The target was a DUF4286 domain-containing protein from Bacteroidales.

Target sequence: MLIHNATFMVDSQRGAEFLEWFAPLARKAGPEGKSRLSVMRQAGGETAGEPQALCVAFQGEFESMEDVAAWTSKRLRPLVAAFERRFAPDAMVFTSVFETIF

Starting minibinder sequence: SRIAEKARQYARWVLSTVREARAAGGEVDAVTFRLMGDELEVPADFLEQHPEEVERMLEAVMRSH

Folding the sequences together gives this model.
Amino acid sequence: MLIHNATFMVDSQRGAEFLEWFAPLARKAGPEGKSRLSVMRQAGGETAGEPQALCVAFQGEFESMEDVAAWTSKRLRPLVAAFERRFAPDAMVFTSVFETIF
Amino acid sequence: SRIAEKARQYARWVLSTVREARAAGGEVDAVTFRLMGDELEVPADFLEQHPEEVERMLEAVMRSH
């Protein structure tokens, strides 16, 4: 099983705006019953004070890299483009594919 | 500066994501960054071994726009 991870990072001051806009789009774009949207938390202590960025992980489960490529082309890439247009210049996305062992 | 601080924070989040996936027994080959319309692929081993270089790469992209 493969997990495609796409993590979206925005200025913390725009975090609520981002989630309100993104969550319904992600629910529609994700593989049905095989996707998850999560706000990332760090283990261990963080310095007290206002965090600078909100990090949100959008993850999907896939059986093959062919399925990942098809989904990213059809669903994810247009969504990333829309994100960049709305939240530039401070917006970043990183993506990776994890191969699940168990 | 604000750009340097953001680059550092972004690099830290990416590194922690790779480390958590590997600690859980997963395999991660590379990470792809997408920032300001630019796309940059970094091997996961390079990110773990030279996180400061990845931070500088991200900062350079941010400053070029």
């Amino acid at each position: 099983m493969l997990i495609h991870n796409a993590t979206f990072m925005v200025d913390s001051q725009r975090g609520a705006e981002f989630l309100e806009w993104f969550a319904p789009l992600a629910r529609k774009a994700g593989p049905e019953g095989k996707s998850r949207l999560s706000v990332m938390r760090q283990a261990g202590g963080e310095t007290a004070g206002e965090p600078q960025a909100l990090c949100v992980a959008f993850q999907g489960e896939f059986e093959s890299m062919e399925d990942v490529a098809a989904w990213t082309s059809k669903r994810l890439r247009p969504l990333v483009a829309a994100f960049e247009r709305r939240f530039a210049p401070d917006a970043m996305v990183f993506t990776s594919v994890f191969e699940t062992i168990f | 500066s604000r750009i340097a601080e953001k680059a550092r924070q972004y690099a830290r989040w990416v590194l922690s994501t790779v480390r958590e996936a590997r600690a859980a027994g997963g395999e991660v080959d590379a990470v792809t960054f997408r920032l300001m319309g630019d796309e940059l692929e970094v091997p996961a081993d390079f990110l773990e071994q030279h996180p400061e270089e990845v931070e500088r790469m991200l900062e350079a992209v941010m400053r070029s726009h």

All structures were generated by a model, and every effect on binding was predicted from those structures rather than measured.

The first mutant carried Leu35→Tyr in the binder's first strand, and predicted affinity rose. Leucine had rested against target Met92. Tyrosine kept that contact, extended to target Pro89 and Ala91, and hydrogen-bonded to the Pro89 backbone, so a ring with a polar tip appeared to suit this site. Nearby, the backbone of binder Met36 and Gly37 formed hydrogen bonds with target Glu84, and binder Met62 met target Met92, although binder Lys6, Tyr10 and Phe33 gave up some interactions. This mutant became the template, the design on which further mutations were made and against which they were judged.

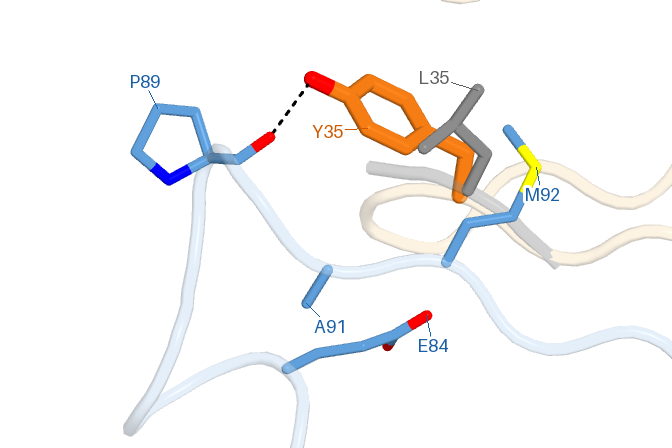
Binder Leu35→Tyr, with the old side chain in gray, the new one in orange, and target Glu84, Pro89, Ala91 and Met92 in blue. Only one of the repeated predictions is pictured each time, with dashes for its possible hydrogen bonds; the discussion ignores those that don't recur across predictions.

Ser16→Ala, in the binder's first helix, left predicted affinity about the same. Serine had hydrogen-bonded to the backbone of target Gly44, whereas alanine, lacking a hydroxyl, made no lasting contact. That bond seemed to contribute little, and the template was retained.

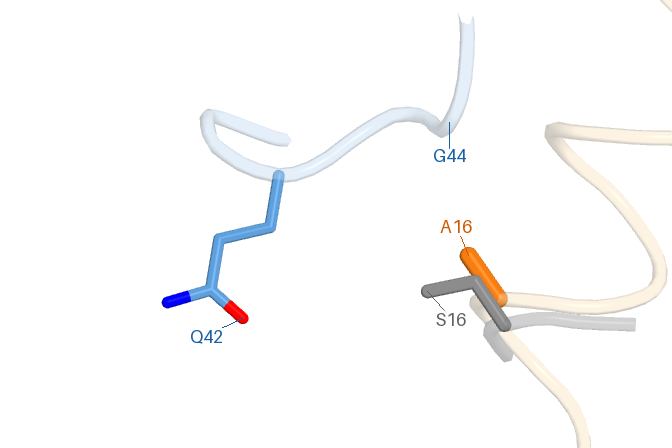
Binder Ser16→Ala beside target Gln42 and Gly44.

With Glu27→Met, in the loop before the first strand, the binder was about as likely to bind, by the model. The main-chain hydrogen bond to target Glu99 persisted, and methionine added packing against target Ile101. Binder Lys6 also recovered a salt bridge to target Asp11. These additions brought no clear benefit, and the mutation was not kept.

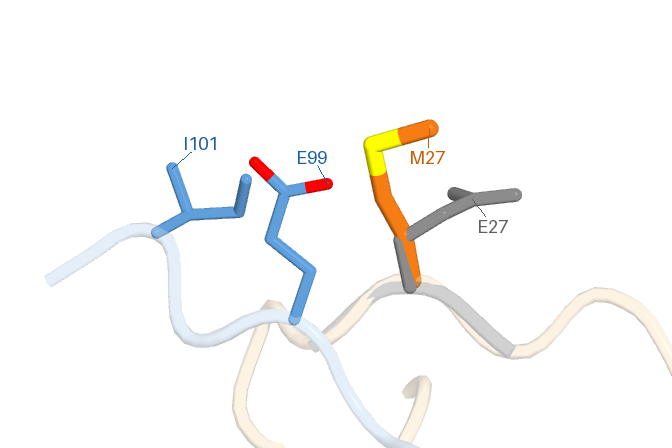
Binder Glu27→Met with target Glu99 and Ile101.

Glu39→Gln, in the binder's second strand, caused a steep fall in predicted affinity. Glutamate had formed a salt bridge with target Arg77, and the mutant could not be placed reliably on the target. Because glutamine has nearly the same shape but no charge, the charge pair was probably important for positioning the binder. Glu39 stayed.

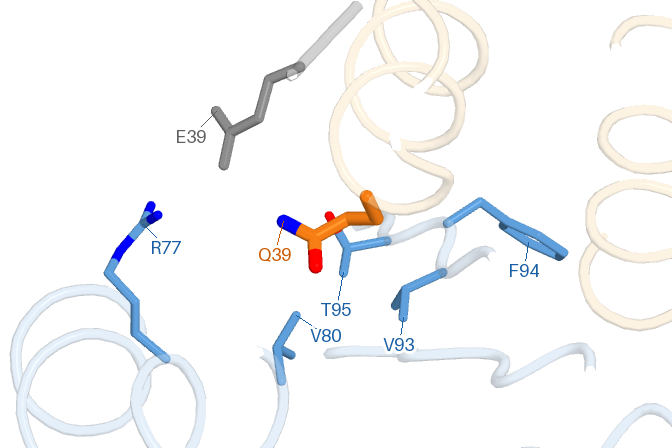
Binder Glu39→Gln, overlaid on the template's pose, near target Arg77, Val80 and Val93 to Thr95.

The Ala30→Gln mutant, altered in the binder's first strand, roughly matched the template in predicted affinity. Both residues only grazed target Thr95 and Ser96, so the longer polar side chain apparently found no useful partner. The template did not change.

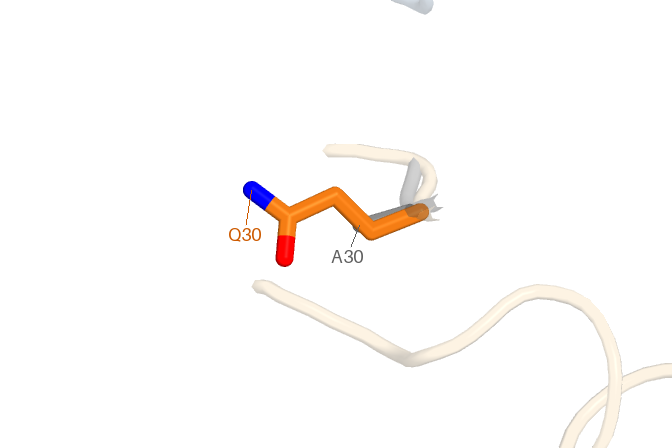
Binder Ala30→Gln, with no target residue near enough to be shown.

Phe33→Asp, further along that strand, made the binder far less likely to bind, by the model. Phenylalanine had lain against target Phe94, while the aspartate mutant had no dependable modelled placement. Replacing an aromatic ring with a short, charged group probably removed packing and left a carboxylate poorly solvated beside a nonpolar surface. The mutation was discarded.

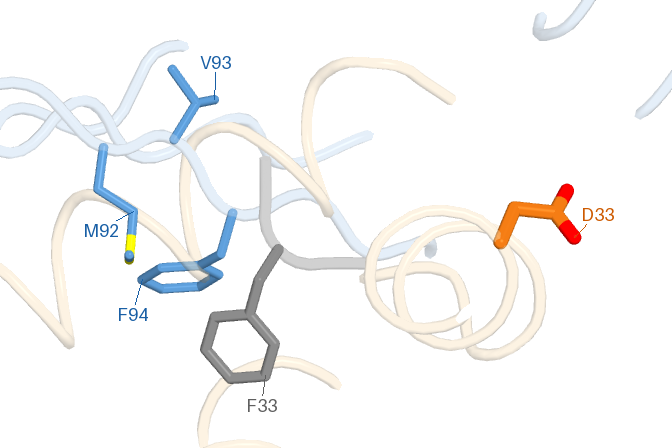
Binder Phe33→Asp, overlaid on the template's pose, with target Met92, Val93 and Phe94.

After Met62→Ala in the binder's third helix, predicted affinity fell. Methionine had reached target Met92, but alanine made no consistent contact. Binder Leu58 also lost its packing on Met92, and binder Thr17 its packing on target Phe94. New contacts from binder Lys6 and Tyr10 did not compensate, suggesting that nonpolar cover over Met92 mattered. The template kept Met62.

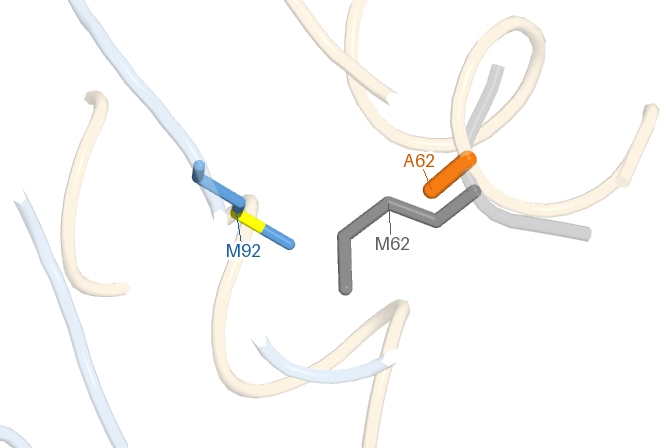
Binder Met62→Ala next to target Met92.

Met62→Glu, at the same binder position, lowered predicted affinity sharply and was also dropped. Glutamate only brushed target Met92, where methionine had packed. Together with the alanine result, this suggested that losing the long hydrophobic side chain was costly, and that putting a charge in its place was costlier still.

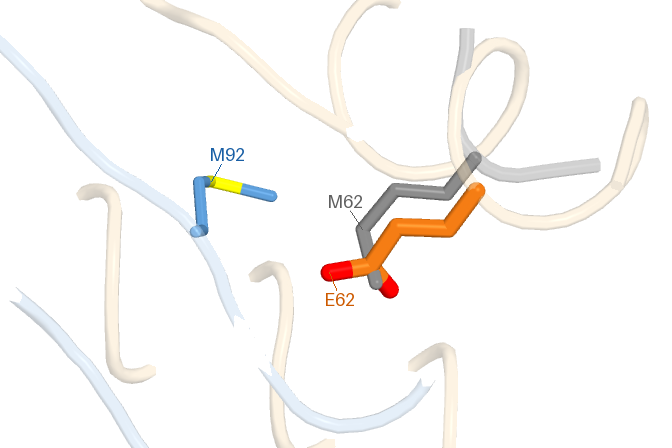
Binder Met62→Glu next to target Met92.

Lys6→Leu, early in the binder's first helix, had no appreciable effect on predicted affinity. A salt bridge with target Asp90 gave way to packing against the same residue. Binder Gln9 and Tyr10 gained hydrogen bonds to the target backbone at Ala53 and Asp90, respectively, which may have offset the lost charge pair. Lysine was retained.

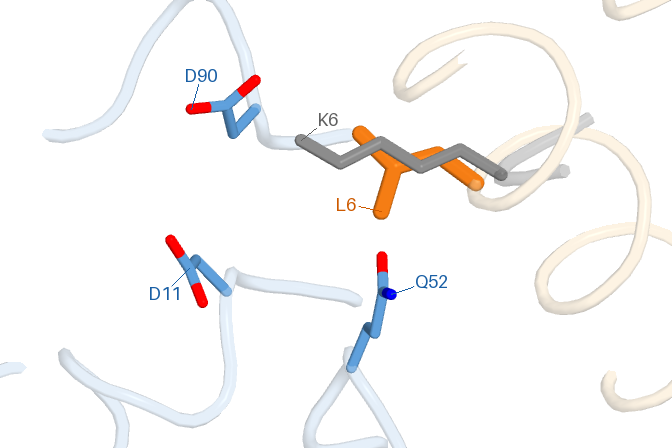
Binder Lys6→Leu among target Asp11, Gln52 and Asp90.

Gly26→Phe, in the loop after the first helix, made the binder more likely to bind, by the model. Glycine had scarcely reached target Glu99 and Ile101, whereas the phenyl ring settled against target Ile3, Phe98 and Thr100. Binder Gly25 also gained a main-chain hydrogen bond with target Ile101. The ring probably covered a largely nonpolar patch that had gone unused, and this mutant became the template.

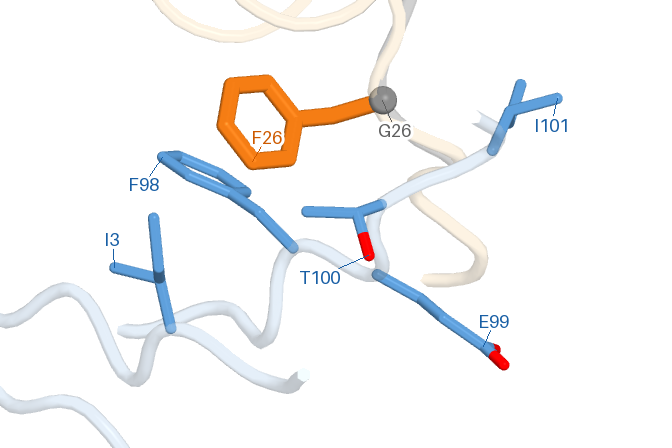
Binder Gly26→Phe with target Ile3 and Phe98 to Ile101.

At the neighbouring binder position, Glu27→Val reduced predicted affinity. Valine preserved both the main-chain hydrogen bond to target Glu99 and the packing on target Ile101, and it removed a negative charge close to Glu99, so the local contacts did not explain the fall. Further away, binder Phe33 lost contact with target Met92, and binder Met36 with target Pro89. Since methionine had been tolerated on the previous template, valine's branching near the backbone may have suited the loop poorly. Glu27 was kept.

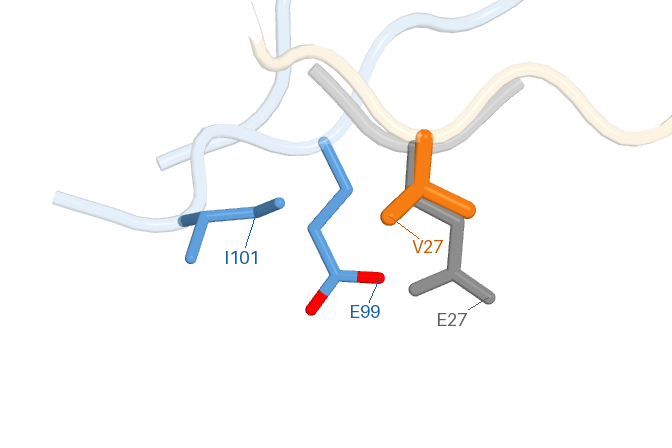
Binder Glu27→Val with target Glu99 and Ile101.

The Thr17→Tyr mutant, changed in the binder's first helix, was less likely to bind, by the model. Threonine had packed against target Phe94. Tyrosine additionally reached target Met40 and Phe98 and hydrogen-bonded to target Asn5 and Ser96. However, binder Ala21, Gly25 and Phe26 lost their respective contacts with target Phe98, Ile101 and Ile3. The larger residue may have gained its contacts at the expense of the fit nearby, and it was not adopted.

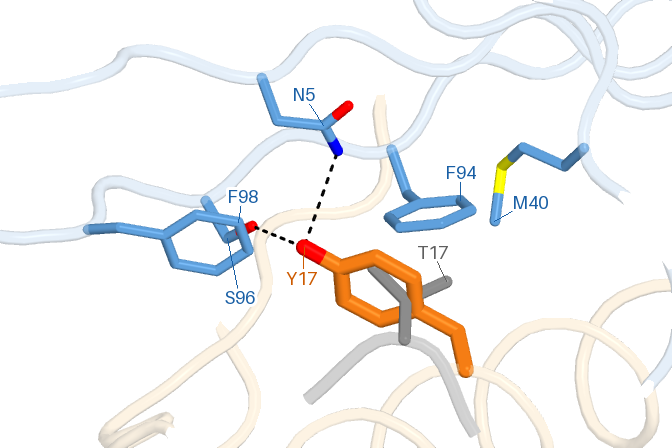
Binder Thr17→Tyr amid target Asn5, Met40, Phe94, Ser96 and Phe98.

With Tyr10→Ile in the same binder helix, predicted affinity held roughly steady. Isoleucine lay against target Met9 and Met92, as tyrosine had, although binder Phe33 and Tyr35 lost some packing. Hydrophobic bulk seemed sufficient here without an aromatic ring. The template kept tyrosine.

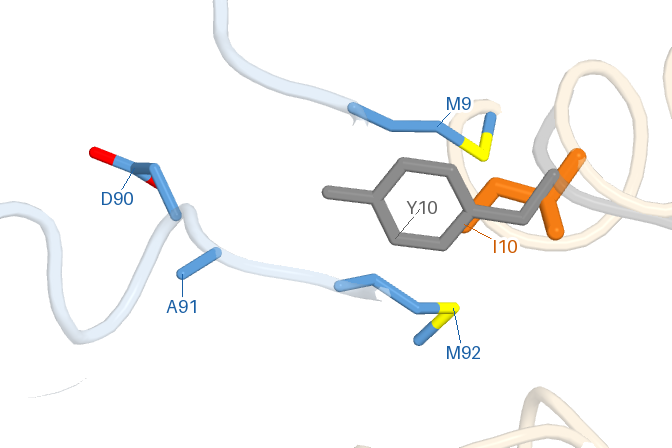
Binder Tyr10→Ile near target Met9, Asp90, Ala91 and Met92.

Val28→Leu, in the binder loop leading to the first strand, brought a fall in predicted affinity. Both side chains rested on target Phe98, and the small changes around binder Lys6 and Glu27 offered no clear explanation. The more compact valine may simply have fitted better, and it remained in the template.

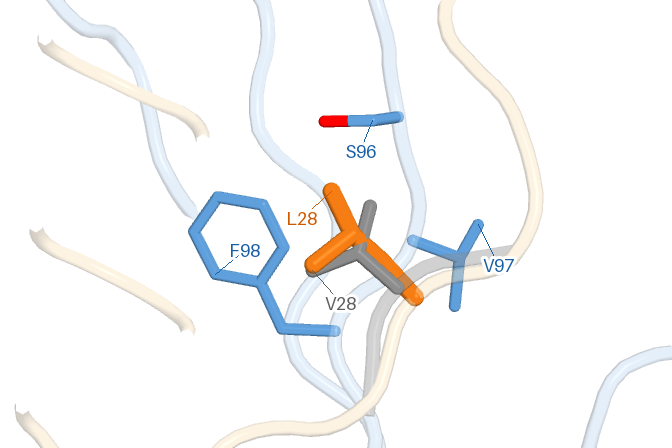
Binder Val28→Leu beside target Ser96, Val97 and Phe98.

Thr17→Met, back in the first helix, left the binder much less likely to bind, by the model. Methionine touched target Met40 and Phe98 as well as threonine's partner, Phe94, and nothing was lost elsewhere, so the contacts did not account for the large drop. Both methionine and tyrosine had reached more of the target yet fared worse, which pointed to a preference for a small residue. Threonine stayed.

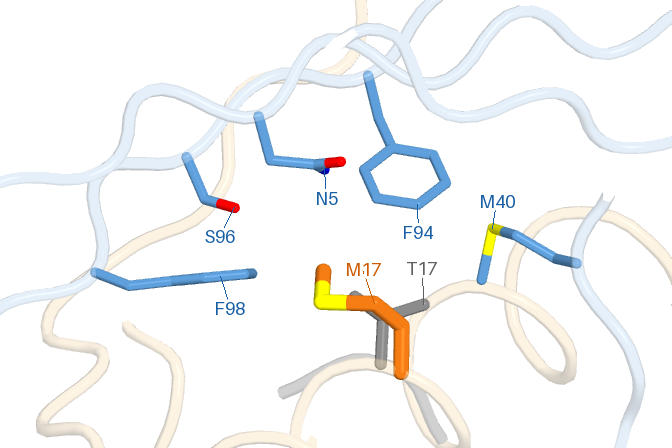
Binder Thr17→Met amid target Asn5, Met40, Phe94, Ser96 and Phe98.

Met36→Gly, in the loop after the binder's first strand, left predicted affinity essentially unchanged. Methionine had packed against target Ala88 and Pro89 while its backbone hydrogen-bonded to target Glu84. Glycine kept only a glancing contact with Glu84. Those interactions appeared dispensable in this setting, but the mutation offered no advantage and was not carried forward.

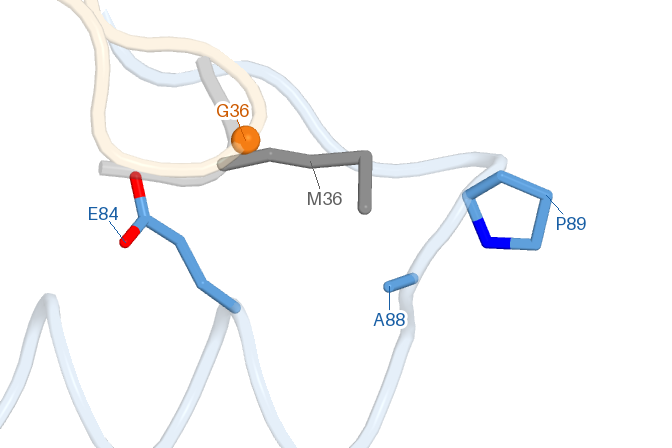
Binder Met36→Gly with target Glu84, Ala88 and Pro89.

Trp13→Gln, in the binder's first helix, raised predicted affinity. Tryptophan had spanned target Met9, Met40, Gln42 and Cys55. Glutamine retained the packing on Met9 and Cys55 and added a hydrogen bond to the backbone of target Ala43. A slimmer side chain able to pair with exposed backbone groups apparently suited this site better than a bulky ring. Binder Glu27 also no longer lay close to the like charge of target Glu99. The mutant became the template.

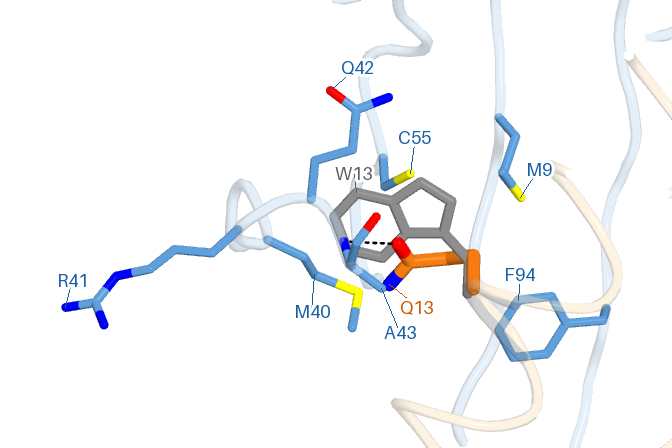
Binder Trp13→Gln with target Met9, Met40 to Ala43, Cys55 and Phe94.

Following Val31→His in the binder's first strand, predicted affinity fell by a wide margin. Valine had sat against target Phe94, whereas histidine packed against and hydrogen-bonded to target Ser96. Binder Tyr10 also lost a hydrogen bond to the backbone of target Ala91. The new polar contact was probably a poor exchange for hydrophobic cover on Phe94, and valine was retained.

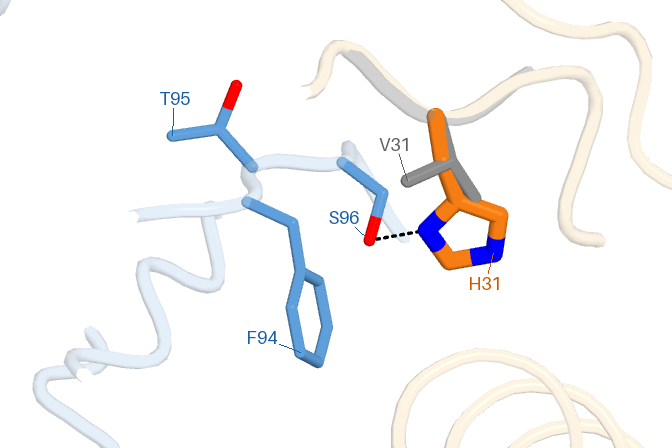
Binder Val31→His beside target Phe94, Thr95 and Ser96.

The Val14→Ala mutant, altered in the binder's first helix, was more likely to bind, by the model. Alanine still touched target Phe94, as valine had. Binder Gln13 gained a hydrogen bond to the backbone of target Arg41, binder Thr17 reached target Phe98, and binder Lys6 formed a salt bridge with target Asp90, while binder Tyr10 lost its bond to target Ala91. The smaller side chain may have let the helix sit more snugly on the target. The mutation was kept.

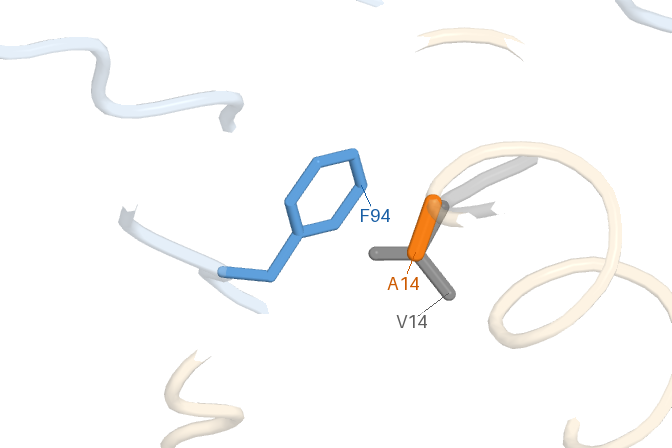
Binder Val14→Ala next to target Phe94.

This mutant was the best of the series, combining Leu35→Tyr, Gly26→Phe, Trp13→Gln and Val14→Ala. Its predicted affinity was far above that of the starting design, and its interface was modelled with confidence.

Final minibinder sequence: SRIAEKARQYARQALSTVREARAAGFEVDAVTFRYMGDELEVPADFLEQHPEEVERMLEAVMRSH

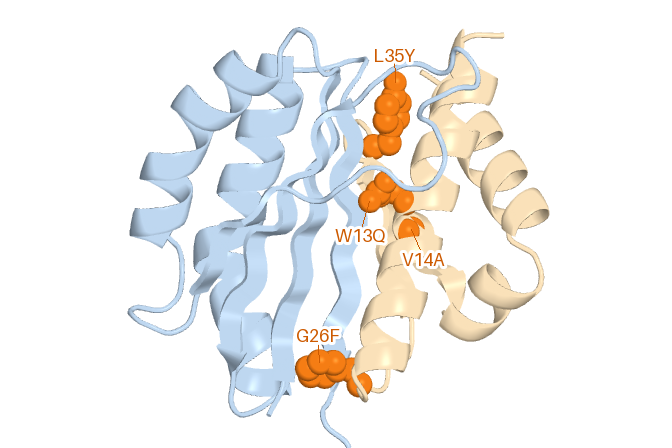
The final complex, with the target in pale blue, the binder in pale orange and the side chains that differ from the start as orange spheres.

Overall, the predictions favored a binder that paired its backbone with the target strand running from Val93 to Glu99, through binder Arg34, Thr32 and Glu27, and covered target Met92, Phe94 and Phe98 with nonpolar side chains. On the binder, this meant hydrophobic residues at Val31 and Phe33, a long nonpolar one at Met62, and aromatic rings at either end of the paired segment, Phe26 and Tyr35. Compact side chains were preferred at binder positions 14, 17 and 28, which faced the target's aromatic rings. The favored polar features were an acidic residue at binder position 39, opposite target Arg77, and a glutamine at position 13 that could hydrogen-bond to the target backbone.

Binder positions 6, 10, 16, 30 and 36 each tolerated the one replacement tried, and position 27 accepted methionine but fared worse with valine. The predictions weighed against charged or polar replacements at binder positions 31, 33 and 62, against shortening Met62 or neutralizing Glu39, and against enlarging Thr17 or Val28, even where the larger residue touched more of the target.